A tyrosine, flanked by serine and glutamine on a β-strand, lies within the site studied here on 8-oxo-dGTP diphosphatase from Chloroflexota. A helical minibinder of 67 residues was mutated against this site, with each candidate made from, and compared with, the best design so far. All structures and outcomes came from computation, and none was measured in an experiment.

Target sequence: MTQNSTTQIRRVVSAILMNEQGTVLLQQRDNADLKPDLPYPGYWTFFGGAVEPGEEPGDAIRRELLEELEIEAVLKFWQSYQCPARTIPGEVVTINYVYIGRLDRDLATMTLHEGQKMDYFSQSASTALELAFMQSPVLANFFEQRRILFNEADDE

Starting binder: MSILEMFEEEYKKIQEKYEKTGDLKGYAESYNKLFFYYMRKYPEKAEELDEEFLELFIEYMEEVLRR

Folding the sequences together gives this model.
């Protein structure tokens, strides 16, 4: 049996979904009452999940949004980021492919299938949150660049 | 100096700090900040640099794990 490298690459996808009021949809992870090993219990995070074998990241994020929220959205790839972590027995490099899109749905019209709750957050409100998986600077960069990312000419 | 060489010089400073402190979260925060800087500054090379920066990261983490 050949031993592989102890470092593994894990591919995940996430979505930053913004409504017309300029607030973004986040979900809150379950608390760790019954699972003390759950990373980031109770933290807020982007919607998303793991890329399955043979799946393209764009297809993965569409699938995750259908599974988690029963929604469809037009998504654009923005950029990736890396989150190194030590695991037992080895290390994981999580590469998160971040997509952006617009979503103008009231919370009451959506069903949350994972996590304890969801809500829309303004830029200022989001600074008070603890985001999982090193997502705080990613979200901050999104708010700084959102006009360019959506290719808008609102100032003219 | 090439864009990759400039990144490597900054990355070595981040590695040295991690080796002195053992602060994995601080290391990851510094790495991602450096990464975001280069992706914004050199957008025409983003795909190429993304792959190269990831390779440098993996090589370092494999070395750290052998300790």
């Amino acid at each position: 049996m050949t031993q592989n490298s102890t470092t593994q690459i894990r591919r995940v996808v996430s979505a930053i979904l913004m409504n017309e009021q300029g607030t973004v949809l986040l979900q809150q992870r379950d608390n760790a009452d019954l699972k003390p090993d759950l990373p980031y219990p109770g933290y807020w995070t982007f919607f998303g999940g793991a890329v399955e074998p043979g799946e393209e990241p764009g297809d993965a994020i569409r699938r995750e949004l259908l599974e988690e929220l029963e929604i469809e959205a037009v998504l654009k790839f923005w950029q990736s980021y890396q989150c190194p972590a030590r695991t037992i027995p080895g290390e994981v490099v999580t590469i998160n492919y971040v997509y952006i899109g617009r979503l103008d749905r009231d919370l009451a019209t959506m069903t949350l299938h994972e996590g304890q709750k969801m809500d829309y957050f303004s830029q200022s409100a989001s600074t008070a949150l603890e985001l999982a998986f090193m997502q705080s600077p990613v979200l901050a960069n999104f708010f700084e660049q959102r006009r360019i990312l959506f290719n808008e000419a609102d100032d003219e | 100096m090439s864009i990759l060489e400039m990144f490597e010089e900054e990355y070595k400073k981040i590695q040295e700090k991690y080796e002195k402190t053992g602060d994995l979260k601080g290391y990851a925060e510094s790495y991602n900040k450096l990464f975001f800087y280069y992706m914004r500054k050199y957008p025409e090379k983003a795909e190429e640099l993304d792959e190269e920066f990831l390779e440098l990261f993996i090589e370092y983490m494999e070395e750290v794990l052998r300790r």

In the starting model, binder helix 2 lay against target Q79 through P84, M134 and V138. Helix 3 reached target S80 and a hydrophobic strand surface formed by I9, V93 and I95.

With L65→F, near the end of helix 3, predicted affinity was essentially unchanged. The leucine had rested on target E91, and the phenylalanine touched target T7 instead. One peripheral contact replaced another, and the starting design was retained.

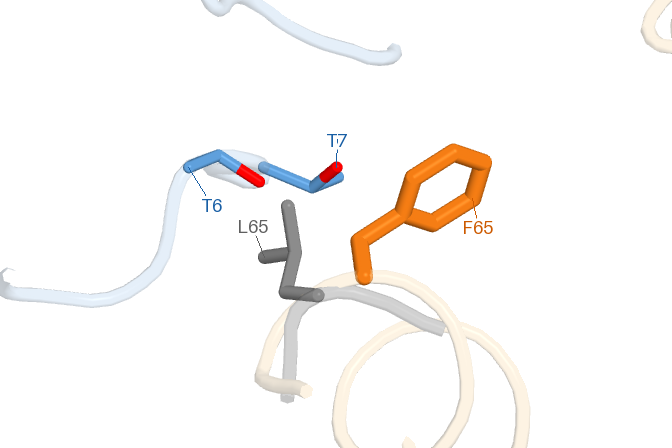
L65→F near target T6 and T7, with the old side chain in gray, the new in orange and target residues in blue. Here and below, any dashes link polar atoms that lie close in one sampled model; the discussion ignores those that don't recur across predictions.

M39→L, in helix 2, raised predicted affinity. Methionine had only grazed target Q79, whereas leucine packed against it, and binder L65 gained contact with target Q8. The branched, less flexible side chain may have fitted the glutamine more snugly. This became the best design so far.

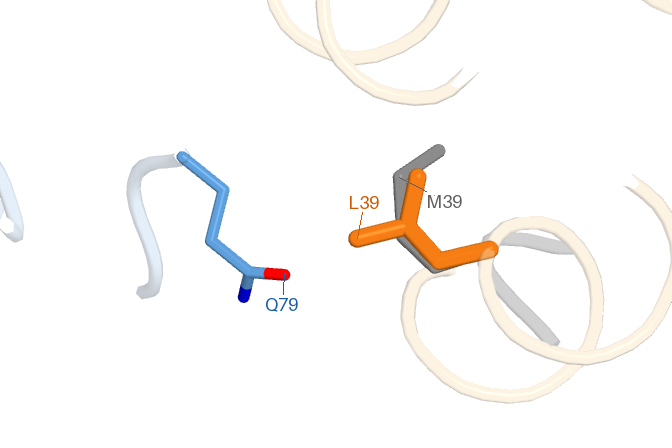
M39→L beside target Q79.

Predicted affinity rose with R40→N, also in helix 2. Asparagine kept the hydrogen bond that arginine made to target N141 and added packing on target Q145. A short amide appeared to suit these two amide side chains, and the mutation was carried forward.

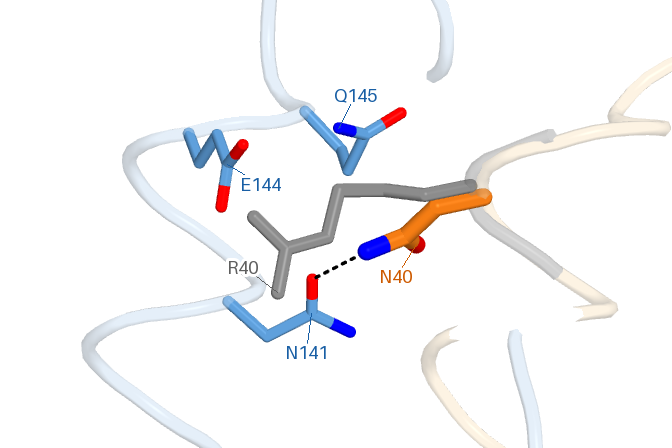
R40→N with target N141, E144 and Q145.

A46→L, in helix 3, caused a large fall in predicted affinity. The alanine had no consistent contact with the target, and with leucine the complex could not be modelled reliably. Crowding was possible, but the contacts offered no explanation.

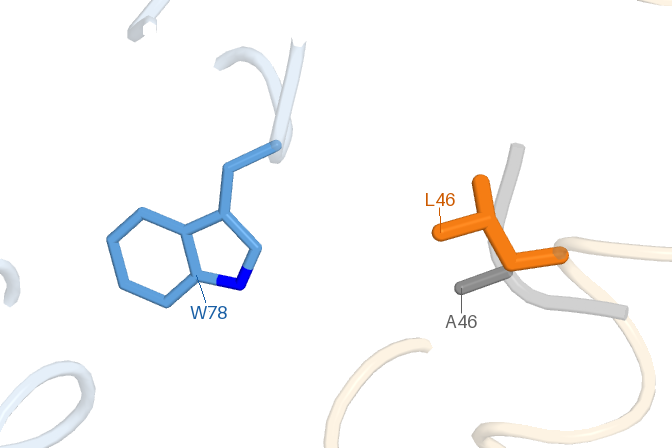
A46→L near target W78, with the candidate overlaid on the earlier pose.

For E62→K, farther along helix 3, predicted affinity fell sharply. The glutamate had just brushed target I9, and the lysine candidate had no dependable placement. So light a contact could not explain the loss, although the charge reversal may have mattered.

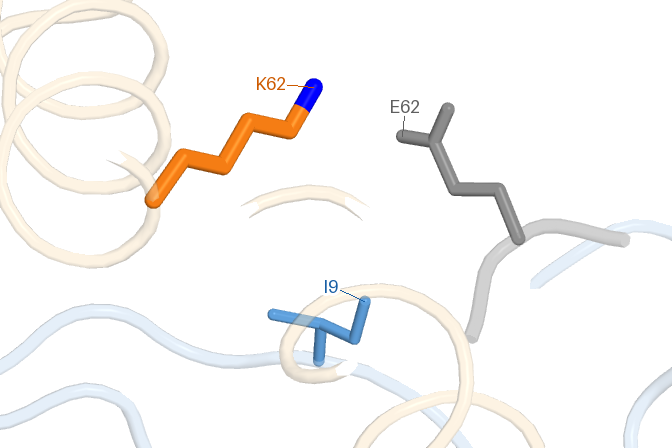
E62→K near target I9, with the candidate overlaid on the earlier pose.

The combination A28→V/Y60→S/E62→K lowered predicted affinity greatly. In helix 2, valine added target Q82 to alanine's contact with P84, while neither S60 nor K62 in helix 3 engaged the target. Binder L24 lost target P84 and V93, and binder F57 lost target I95, though new contacts formed elsewhere. E62→K had been damaging alone and may have accounted for the fall.

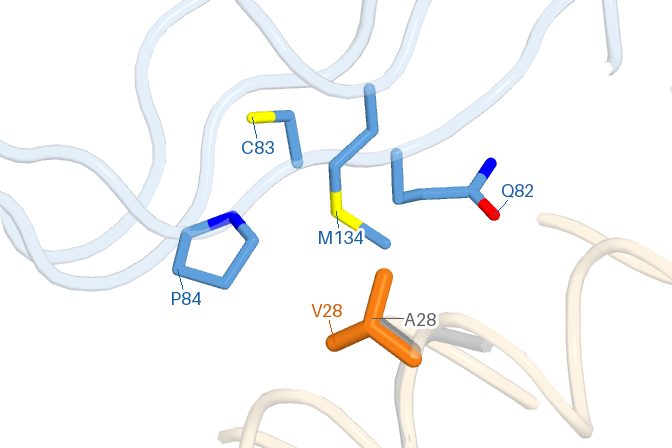
A28→V with target Q82, C83, P84 and M134.

Predicted affinity fell with D50→E in helix 3. Aspartate had hydrogen-bonded to the backbone and side chain of target S80 while packing on target F77 and Q79. Glutamate kept both bonds but lost that packing, and the binder shifted, trading several other contacts. The extra methylene probably made the side chain too long for the original fit.

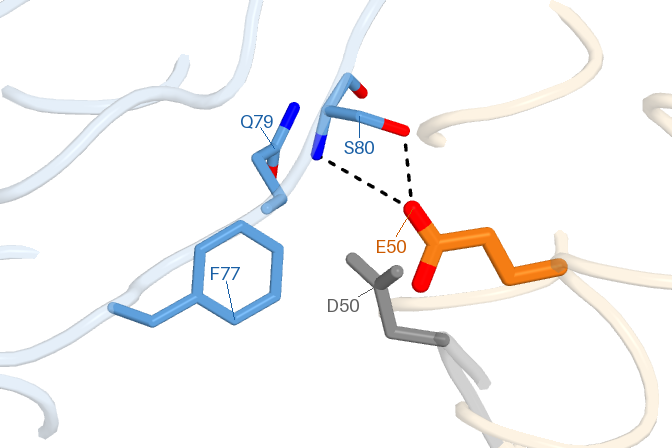
D50→E with target F77, Q79 and S80.

M61→T, in helix 3, produced a steep fall in predicted affinity. Both side chains packed on target I9, but binder L65 moved from I9 to target V92. These changes hardly explained so large an effect. The shorter, polar threonine may have covered the hydrophobic surface less well or weakened the helix.

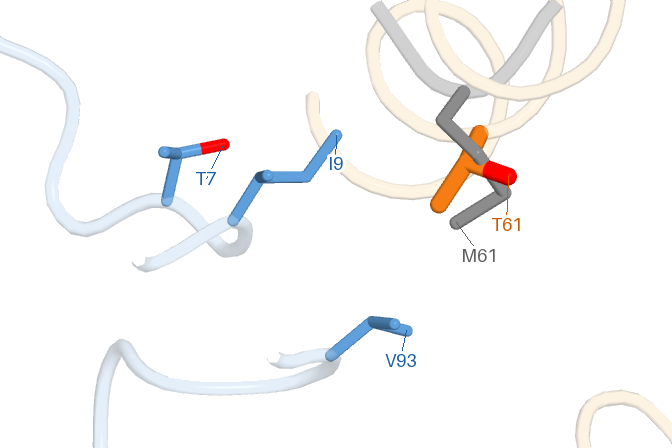
M61→T with target T7, I9 and V93.

With P43→F, in the loop between helices 2 and 3, predicted affinity fell markedly. Proline had made only glancing contact with target I148, and the candidate could not be positioned with confidence. The rigid proline may have helped to shape the turn.

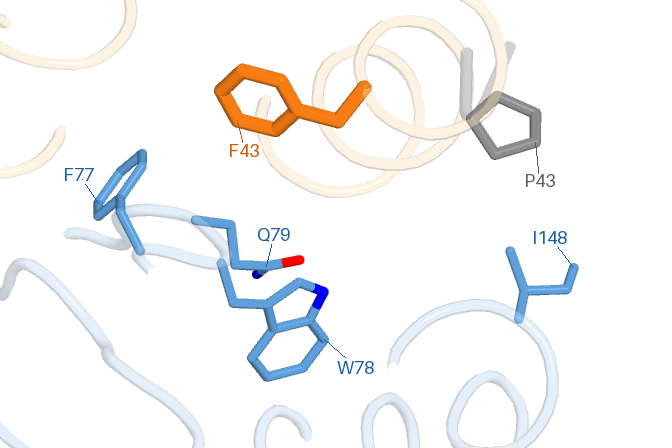
P43→F near target F77, W78, Q79 and I148, with the candidate overlaid on the earlier pose.

N40→Y lowered predicted affinity. Tyrosine still packed on target Q145 but lacked the hydrogen bond to target N141. Of the three residues tried here, only asparagine made both contacts in these comparisons, which may explain its advantage.

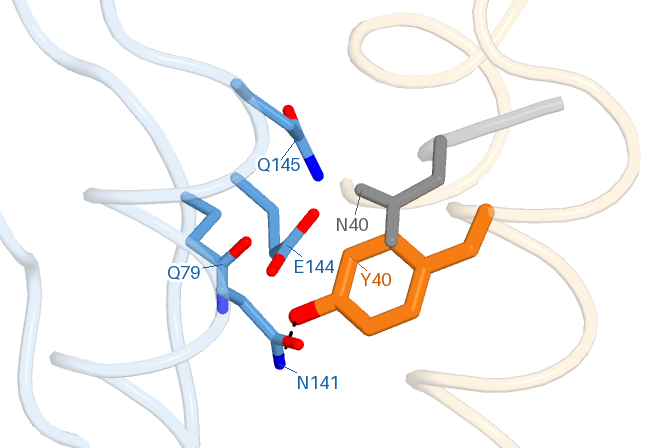
N40→Y with target Q79, N141, E144 and Q145.

Under A46→L/D50→E/E62→K, predicted affinity fell a long way. No reliable complex emerged, so the fate of the bonds from binder position 50 to target S80 was unknown. Each mutation had been unfavorable alone, and combining them brought no rescue.

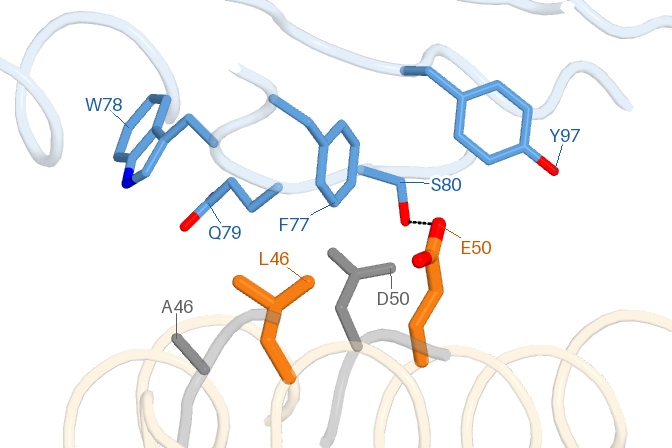
D50→E and A46→L with target F77, W78, Q79, S80 and Y97.

L54→I, in helix 3, led to a fall in predicted affinity. Leucine had spanned target I95 and Y97, whereas isoleucine reached only I95. Branching nearer the backbone apparently cost the aromatic contact, and a new hydrogen bond from binder N40 to target Q145 did not compensate.

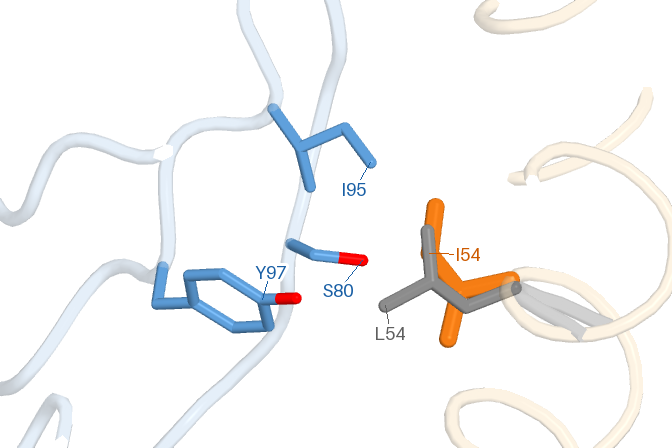
L54→I with target S80, I95 and Y97.

Predicted affinity fell heavily with F36→S in helix 2. The phenyl ring had lain against target Q79, Y81, P137 and V138, bridging strand and helix. Serine merely skimmed target N141, presumably leaving this largely hydrophobic patch unfilled.

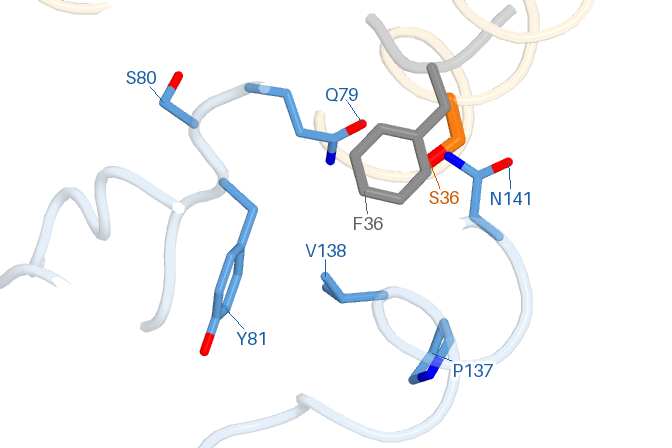
F36→S with target Q79, S80, Y81, P137, V138 and N141.

The mutation F36→N brought a large fall in predicted affinity. Asparagine made only faint contact with target Q79 and N141, and among other rearrangements binder N40 lost its hydrogen bond to N141. Both substitutions suggested that this position needed nonpolar bulk.

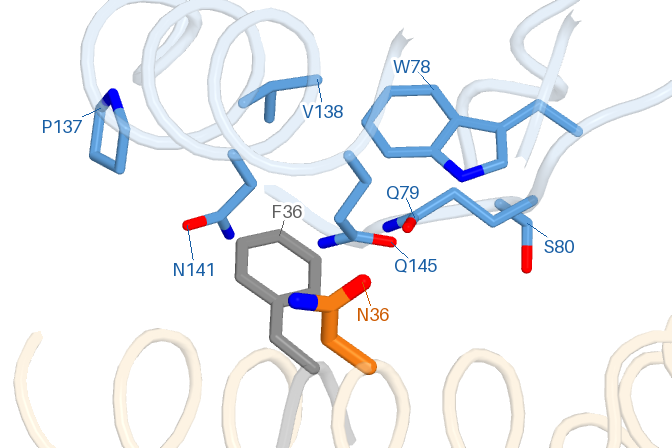
F36→N with target Q79, S80, P137, V138, N141 and nearby residues.

With Y27→F/A28→V/R66→K, predicted affinity rose. V28 packed on target Q82, C83, P84 and M134, where alanine had reached only P84. F27 in helix 2 and K66 near the C-terminus gave up marginal contacts with target Q82 and Q3, respectively, and helix 3 exchanged several contacts. The broader packing of valine was a plausible cause, but it was never tested alone and had also appeared in an unfavorable combination. All three mutations were carried forward.

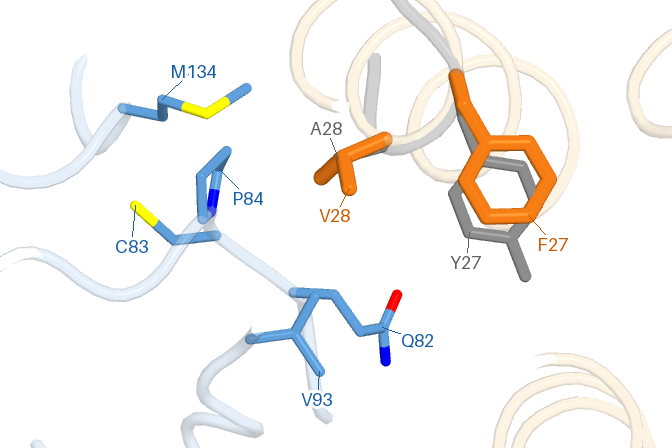
A28→V and Y27→F with target Q82, C83, P84, V93 and M134.

E47→S, early in helix 3, lowered predicted affinity. Neither residue touched the target consistently, and the only loss was a distant contact between binder E62 and target S5. The contacts left the result largely unexplained, although serine generally supports a helix less well than glutamate.

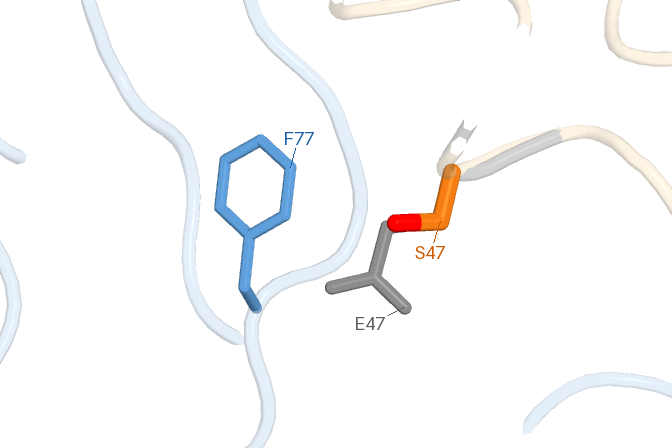
E47→S near target F77.

Predicted affinity held level with L65→M. Methionine packed on target Q8 and V92 as leucine had, although binder E62 lost target S5. The position seemed tolerant of different large nonpolar residues, and leucine was retained.

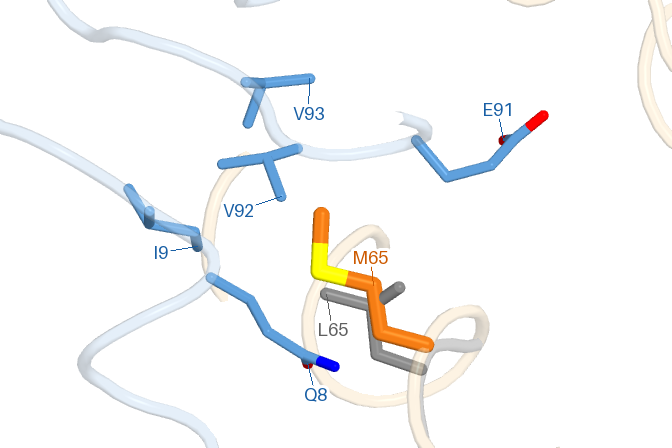
L65→M with target Q8, I9, E91, V92 and V93.

For L24→I, in helix 2, predicted affinity fell. Both isomers packed on target V92 and V93, and the candidate even gained contacts from binder K25 to target P84 and binder F57 to target I95. The contacts did not explain the fall, which may have reflected isoleucine's shape or lower helix propensity.

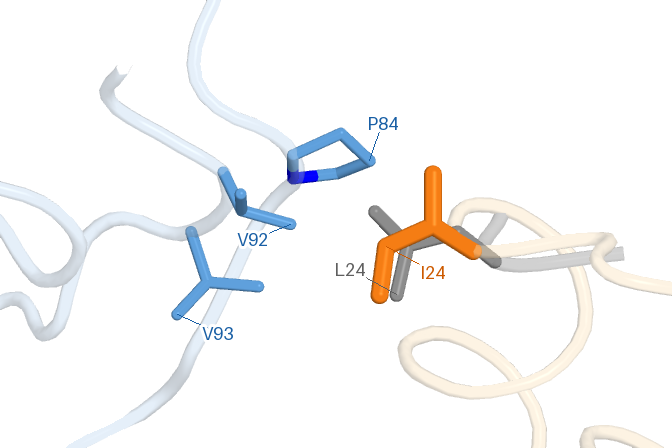
L24→I with target P84, V92 and V93.

F35→V, in helix 2, raised predicted affinity. Valine gave up the ring's contact with target S80, while the adjacent binder F36 extended its packing to target N141. Removing bulk may have let that neighbor seat more fully. The mutation was kept.

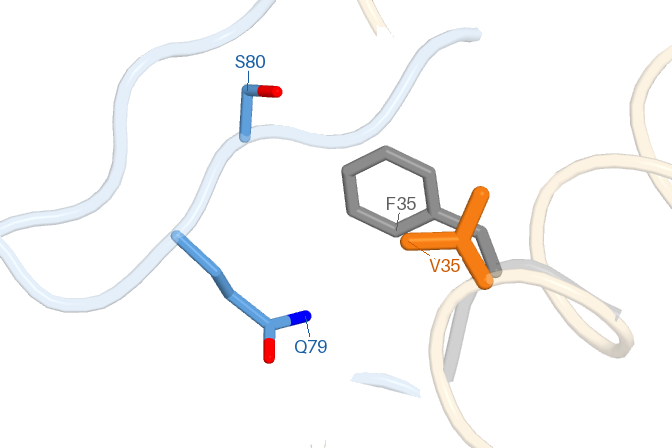
F35→V near target Q79 and S80.

The best design overall carried Y27→F/A28→V/F35→V/M39→L/R40→N/R66→K. Its predicted affinity was far above that of the starting design, and its interface was modelled with confidence.

Final binder: MSILEMFEEEYKKIQEKYEKTGDLKGFVESYNKLVFYYLNKYPEKAEELDEEFLELFIEYMEEVLKR

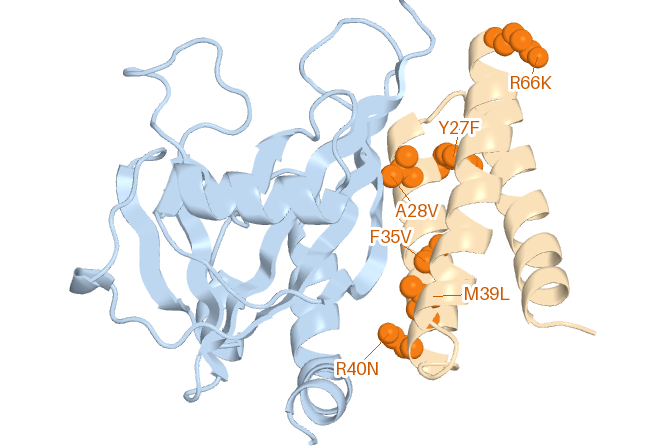
The final complex, with the target in pale blue, the binder in pale orange and side chains that differ from the start as orange spheres.

For this target, the predictions favored a large nonpolar side chain, binder F36, in the patch formed by target Q79, Y81, P137 and V138, with a smaller valine at binder position 35. Leucines at binder positions 24, 39 and 54 suited target V93, Q79 and the I95 and Y97 pair, respectively. Binder V28 covered target Q82 through P84 and M134, though its individual contribution was unresolved. Short polar residues were preferred for hydrogen bonding, with binder D50 at target S80 and binder N40 at target N141. Binder N32, bonded to the backbone of target Q82, and binder E29, Y31, F57 and I58 completed the interface but were never varied.

The predictions disfavored small polar residues at binder position 36, longer side chains at 40 and 50, and isoleucine at 24 and 54. They also argued against P43→F, A46→L, E47→S, M61→T and E62→K, so a position with little target contact was not necessarily free to change.